Researcher: What is the target, and where does the binder sit?

Modeller: It is a Bacteroidota peptide-methionine (S)-S-oxide reductase, an enzyme that repairs oxidized methionine in proteins. The site spans helices, strands and loops, mixing aromatic side chains with polar and charged ones.

Researcher: The target sequence is: MKKIGFGGGCHWCTEAIFQALHGVELVEQGWISSVSPYDTFSEAVIVHFTKDINLEVLIEVHLLTHSSASAHSMRDKYRSAVYYFDDNDKAVIESVIGKLALENDTSYITQVLPFVDFRLNSENYLNYYKKDKHKPFCLTNINPKLTAIRKKFGQQVRTDF

The starting design, a 91-residue minibinder, is: MTAMEILVEIVKSKDQKEKQRIFFDNQDLLPDAFDEIMEVLEERGVLKEVKEKLRELFPNPFPSNVSVLSYFVNGGDISEESLEILEDFVR

The predicted pose of the binder on its target:
């Protein structure tokens, strides 16, 4: 079982997106900090995944489902990031993002940062989409993203989600 | 403390780590009060300003109560006039 962190969108959206993928076994919703100057906490998830999904797909899903090419004044604190737990993964993740940037003709602002600390959200935040898919937020913000990943990744998206 | 008192304390704090400490210490109360927070912000004329700032940052998707709270926890600003309105509400 491997793990990787993702930040850059609302962690309710990010939680639902990764929970929908085959090969993802656990999604922890919360806040991740990194090394200075990124040592404040930012909304993120930790994704626990098996060999049934590869890291490139996870990264592509993340880049597709948040504003990964949009700089704004809060990006230092509300970060678009992939957080690695193993130093050996840094270069691999950077290579994947670079490949996707070329394929998609896009300049991603997503950072590759070391994981330092995590704050898990309270139970009231967790499984937001699964608890009630018909909430206005889910209909407006989550469902279009799920539709986009189903279109592109087909069988990698769970049929019961 | 009420959910609006917590929000006002987060907005008033000048230090990012202190904003986050206040949020993490009160995290259990805030999700259940999200609709209350949004209602107060709307009734007091503050919500439009926050939504406009959020749309400049996140043109899609549409802002939500979680995005509004996250905006403030991450050091997002409102006008001095709007802050005074919220401070008066919680007094």
């Amino acid at each position: 079982m491997k793990k990787i962190g993702f930040g850059g969108g609302c962690h309710w959206c990010t939680e639902a997106i990764f929970q929908a993928l085959h090969g993802v076994e656990l999604v922890e919703q919360g806040w991740i900090s990194s090394v200075s100057p990124y040592d404040t906490f930012s909304e993120a998830v930790i994704v626990h995944f098996t060999k049934d999904i590869n890291l490139e797909v996870l990264i592509e899903v993340h880049l597709l489902t948040h504003s990964s090419a949009s700089a704004h004044s809060m990006r230092d604190k509300y970060r678009s990031a992939v957080y690695y737990f193993d130093d050996n993964d840094k270069a691999v993740i950077e290579s994947v993002i670079g490949k996707l940037a070329l394929e998609n003709d896009t300049s991603y602002i997503t950072q590759v940062l070391p994981f330092v600390d995590f704050r898990l959200n309270s139970e009231n935040y967790l499984n937001y989409y699964k608890k009630d898919k018909h909430k206005p937020f889910c209909l407006t913000n989550i469902n279009p993203k799920l539709t986009a990943i189903r279109k592109k990744f087909g069988q990698q998206v769970r049929t019961d989600f | 403390m009420t959910a609006m008192e917590i929000l006002v304390e987060i907005v008033k704090s000048k230090d990012q780590k202190e904003k986050q400490r206040i949020f993490f210490d009160n995290q259990d109360l805030l999700p259940d009060a999200f609709d209350e927070i949004m209602e107060v912000l709307e009734e007091r004329g503050v919500l439009k300003e926050v939504k406009e700032k959020l749309r400049e940052l996140f043109p899609n998707p549409f802002p939500s109560n979680v995005s509004v709270l996250s905006y403030f926890v991450n050091g997002g600003d409102i006008s001095e006039e709007s802050l005074e309105i919220l401070e008066d509400f919680v007094r």

Modeller: All structures and outcomes here are computational predictions, judged at the interface, not measurements. Each trial is compared with the incumbent, the best design so far.

Researcher: The binder's Val66, in helix 4, rests against the target's Trp12. How does V66A rate for binding?

Modeller: Neutral, by prediction, so it is not kept. Alanine still reaches Trp12, which may explain the tolerance, although the binder's Phe34 loses contact with the target's Tyr125.

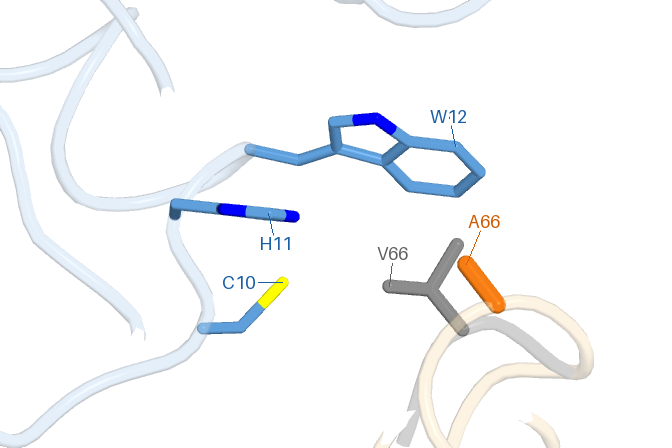
V66A beside Cys10, His11 and Trp12, with the old side chain gray, the new one orange and target residues blue. Only one of the repeated predictions is pictured each time, with dashes for its possible hydrogen bonds; a bond that most other predictions lack is treated as absent in the text.

Researcher: Gln20, in binder helix 2, lies against the target's Phe41 and hydrogen-bonds to its backbone. What would you expect Q20H to do to binding?

Modeller: Probably weaken it, according to the prediction. No reliable pose emerges, but a shorter, stiffer histidine plausibly cannot reproduce glutamine's hydrogen bond.

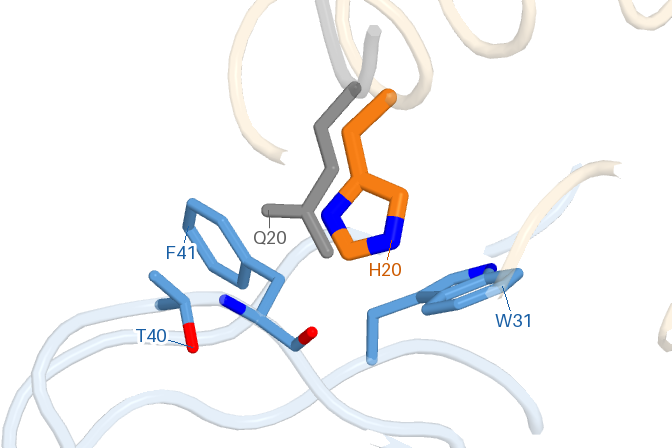
Q20H with the target's Trp31, Thr40 and Phe41.

Researcher: The binder's Lys17, in helix 2, forms a salt bridge with the target's Asp39, while Val73, in helix 4, touches the target's Trp31. Is the effect of K17I with V73L on affinity positive, negative or null?

Modeller: Negative, as modelled, with the binder's placement uncertain. Isoleucine cannot form a salt bridge and leucine may crowd Trp31, so either substitution could be responsible.

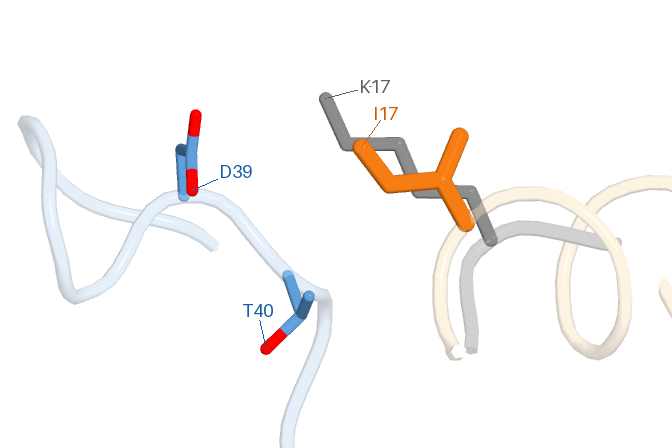
K17I with the target's Asp39 and Thr40.

Researcher: Phe24, in binder helix 2, nestles among the target's Trp31, Phe41 and Arg119. Rate F24L.

Modeller: Predicted to be harmful, and no dependable pose results. Leucine remains hydrophobic, but a flat ring probably fits better among two aromatic side chains and an arginine.

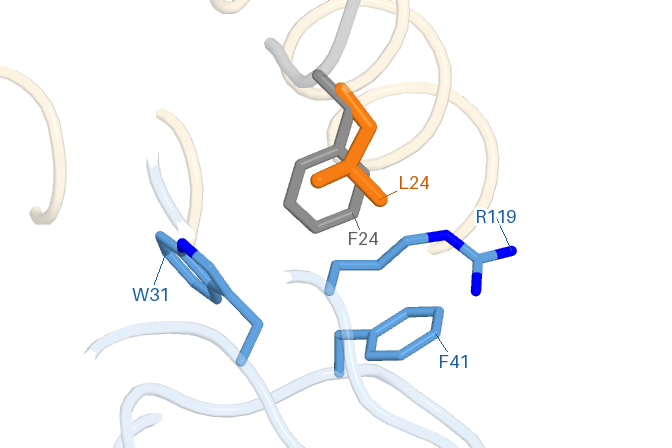
F24L with the target's Trp31, Phe41 and Arg119.

Researcher: F24V replaces that same ring, while F62H changes a binder loop residue that only grazes the target's Thr140 and Asn141. What should they do to binding?

Modeller: They are expected to weaken it greatly. The new contacts are uncertain. Small, branched valine probably fills even less of the ring's space than leucine, though F62H may share the blame.

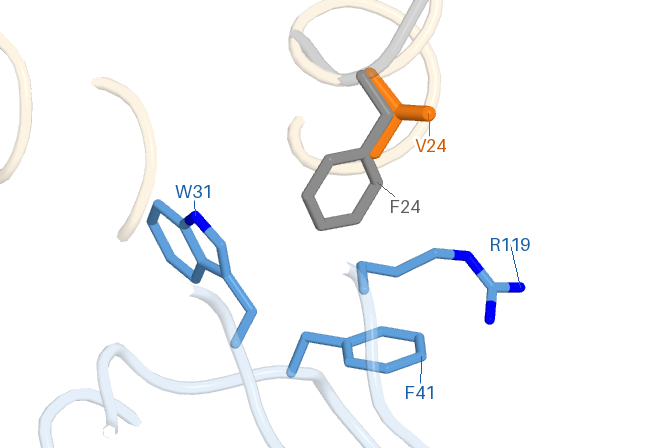
F24V laid onto the earlier design's pose, with the target's Trp31, Phe41 and Arg119.

Researcher: Q20M changes the glutamine bonded to the target's Phe41 backbone, and N74G changes a helix 4 residue touching the target's Lys77. Which way does affinity move, if at all?

Modeller: Sharply down in the prediction, without a trustworthy pose. Methionine lacks glutamine's amide, while glycine removes a side chain and may loosen the helix. Their shares cannot be separated.

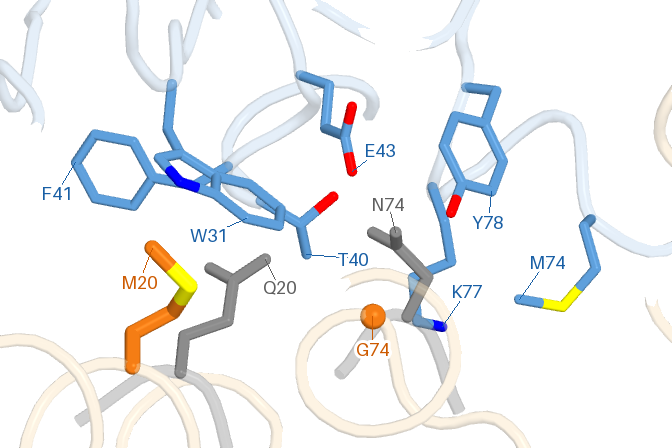
N74G and Q20M with target residues including Trp31, Phe41 and Lys77.

Researcher: Gln16, in binder helix 2, meets the target's Thr40 and Lys77, and Tyr71, in binder helix 4, meets the target's Met74. How do Q16W and Y71D rate together?

Modeller: Very harmful, as computed, leaving the binding mode unresolved. Tryptophan may be too bulky, and aspartate may put an unfavorable charge beside the nonpolar methionine.

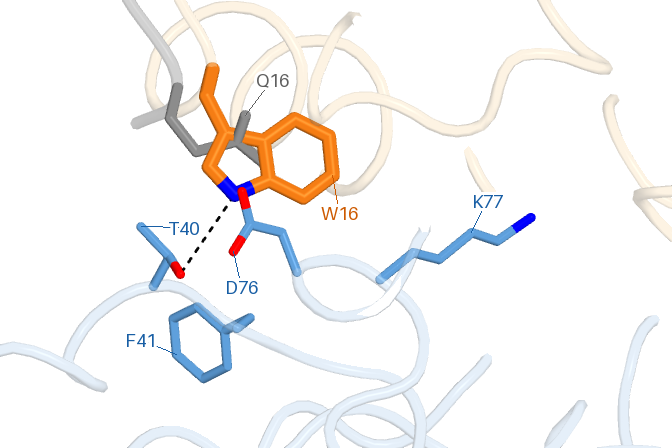
Q16W with the target's Thr40, Phe41, Asp76 and Lys77.

Researcher: Phe58, in a binder loop, leans on the target's Tyr78. What do you expect from F58H together with F24L, at the position facing the target's Trp31, Phe41 and Arg119?

Modeller: Much weaker predicted binding, and no reliable pose. F24L alone costs less, suggesting that F58H adds damage, perhaps because polar histidine suits Tyr78 less well than phenylalanine does.

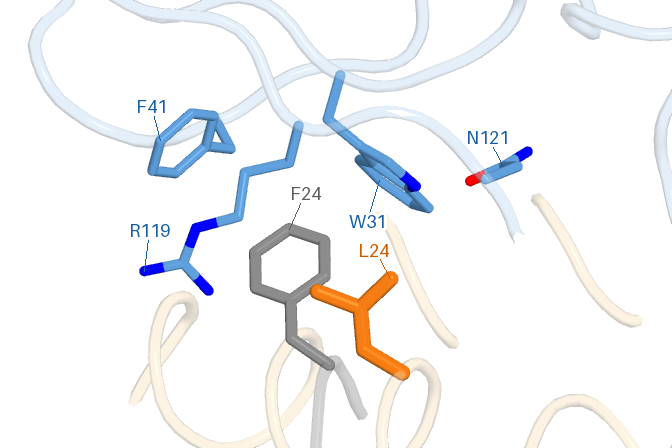
F24L with the target's Trp31, Phe41, Arg119 and Asn121.

Researcher: Y71M replaces the binder tyrosine lying against the target's Met74. Is its effect positive, negative or null?

Modeller: Essentially null for predicted affinity, so the starting design remains the incumbent. Met71 makes no consistent target contact, while the binder's Lys17 gains one with the target's Thr40. The tyrosine ring seems dispensable.

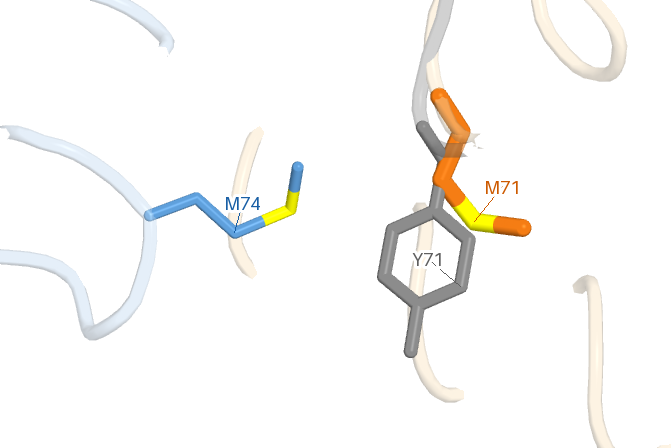
Y71M with the target's Met74.

Researcher: Pro61, in a binder loop, sits against the target's Asn141 and Lys145. Rate P61D.

Modeller: Beneficial, by prediction, and this variant becomes the incumbent. Asp61 forms a salt bridge with Lys145, so charge pairing is the likely reason. Nearby, the binder's Leu57 gains a backbone hydrogen bond to the target's His72. The binder's Phe58 now also touches His72, and its Phe62 meets the target's Thr140. Removing proline's constraint may help the loop settle.

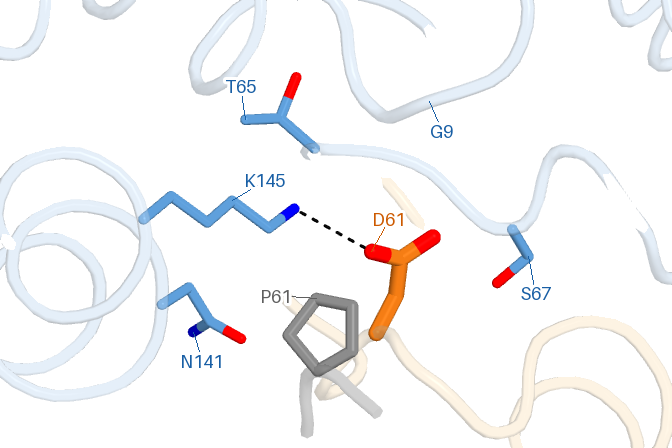
P61D with target residues including Ser67, Asn141 and Lys145.

Researcher: In this incumbent, Phe23 in helix 2 touches the target's Trp31, and Val66 still meets the target's Trp12. What would F23Y with V66P do to binding?

Modeller: Probably nothing, as modelled, and neither is kept. Both new residues retain those tryptophan contacts, which may explain the tie. Elsewhere, the binder's Gln27 loses its hydrogen bond to the target's Ser122 backbone, and the binder's Phe62 loses contact with the target's Thr140 and Asn141, without an evident net cost.

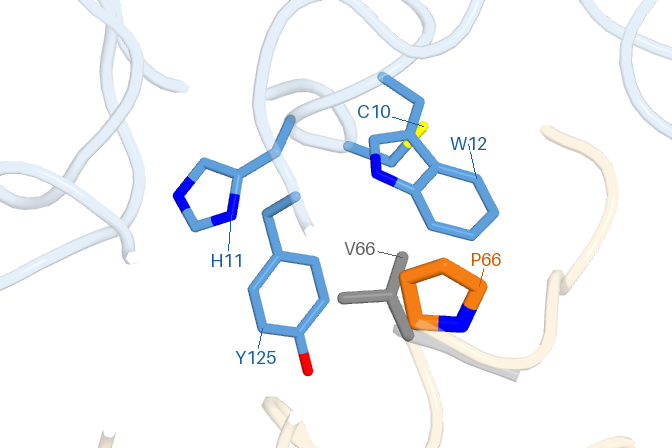
V66P with the target's Cys10, His11, Trp12 and Tyr125.

Researcher: Q16M changes the glutamine beside the target's Thr40 and Lys77, and F24E replaces the ring among its Trp31, Phe41 and Arg119. Positive, negative or null?

Modeller: Strongly negative for computed affinity, with no settled pose. Glutamate could in principle pair with Arg119, but burying a charge among aromatic rings is probably costly. That fits the other Phe24 variants, although Q16M may contribute.

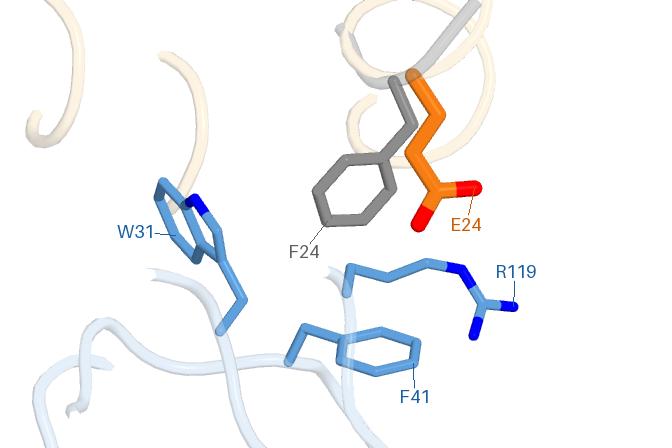
F24E laid onto the earlier design's pose, with the target's Trp31, Phe41 and Arg119.

Researcher: How do you rate K17A with Y71K, at the binder positions that pair with the target's Asp39 and touch its Met74?

Modeller: Very harmful in the prediction, and the new contacts cannot be read reliably. Alanine gives up the salt bridge. Since methionine is tolerated at position 71, any harm there probably comes from lysine's charge rather than the missing ring. Neither substitution is isolated.

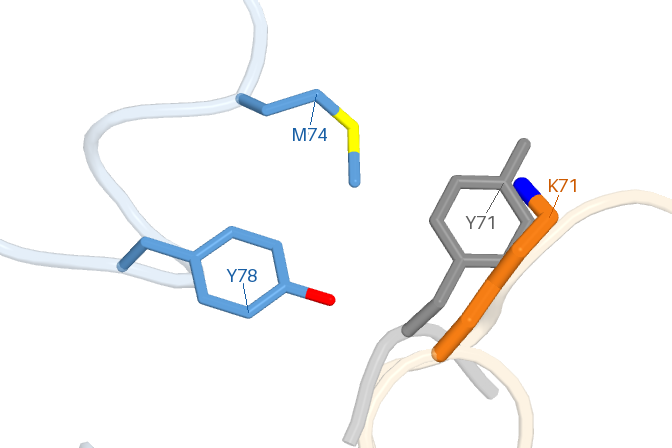
Y71K with the target's Met74 and Tyr78.

Researcher: Phe34, in binder helix 2, contacts the target's Tyr125, and the binder's Val66 contacts the target's Trp12. What do you expect from F34L with V66A?

Modeller: Stronger predicted binding, so both join P61D in the incumbent. Leu34 has no consistent target contact, and Ala66 stays against Trp12. The binder's Asn74 picks up the target's Lys77, while its Leu57 loses the backbone hydrogen bond to the target's His72. These contacts do not explain the gain. V66A alone is neutral in the starting design, which points tentatively to F34L or the combination.

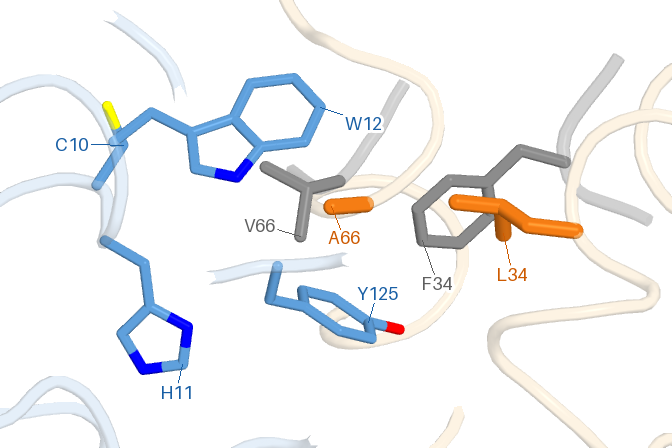
V66A and F34L with the target's Cys10, His11, Trp12 and Tyr125.

Researcher: The binder's Ala33, in helix 2, has no regular partner on the target, while its Asn74 now touches the target's Trp31, Lys77 and Tyr78. Is A33E with N74Q positive, negative or null for affinity?

Modeller: Strongly positive, as predicted, and both are kept. Gln74 lies against the target's Trp31, Ser42 and Tyr78, and hydrogen-bonds to Ser42 and the Glu43 backbone. Glu33 still finds no regular partner. The binder's Gln27 gains hydrogen bonds to the target's Asn121 and Ser122, its Phe23 meets the target's Tyr125, and its Ala66 leaves Trp12. Glutamine's extra methylene plausibly brings the amide within reach of its partners, though A33E could help indirectly.

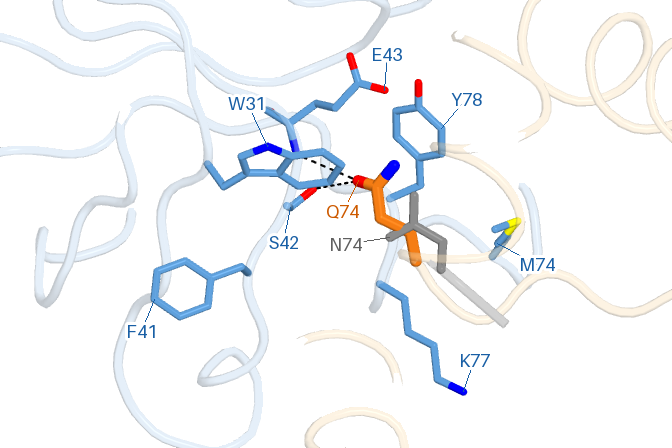
N74Q with target residues including Trp31, Ser42, Glu43 and Tyr78.

Researcher: Which design is best overall?

Modeller: The one carrying A33E, F34L, P61D, V66A and N74Q, which is predicted to bind far better than the start and has a confidently modelled interface. In that complex, the binder's Leu34 and Ala66 both touch the target's Tyr128.

Its sequence is: MTAMEILVEIVKSKDQKEKQRIFFDNQDLLPDELDEIMEVLEERGVLKEVKEKLRELFPNDFPSNASVLSYFVQGGDISEESLEILEDFVR

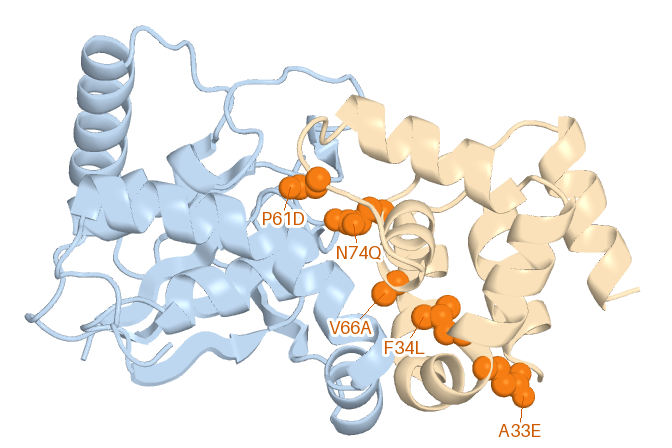
The whole final complex, with the target pale blue, the binder pale orange and side chains that differ from the start as orange spheres.

Researcher: What does this target want from a binder?

Modeller: Along binder helix 2, the predictions favor phenylalanine at 24, against the target's Trp31, Phe41 and Arg119, and glutamine at 20, bonded to the Phe41 backbone. In the loop, they favor aspartate at 61, opposite the target's Lys145. Single substitutions support all three.

Paired substitutions suggest, less directly, lysine at 17 for the target's Asp39, phenylalanine at 58 for its Tyr78, glutamine at 74 for its Ser42 and Glu43, and perhaps leucine at 34. Position 66 accepts several small nonpolar residues, and 71 accepts tyrosine or methionine. The predictions argue against smaller or charged residues at 24 and histidine at 20, and more tentatively against either charge at 71, glycine at 74 or losing the positive charge at 17.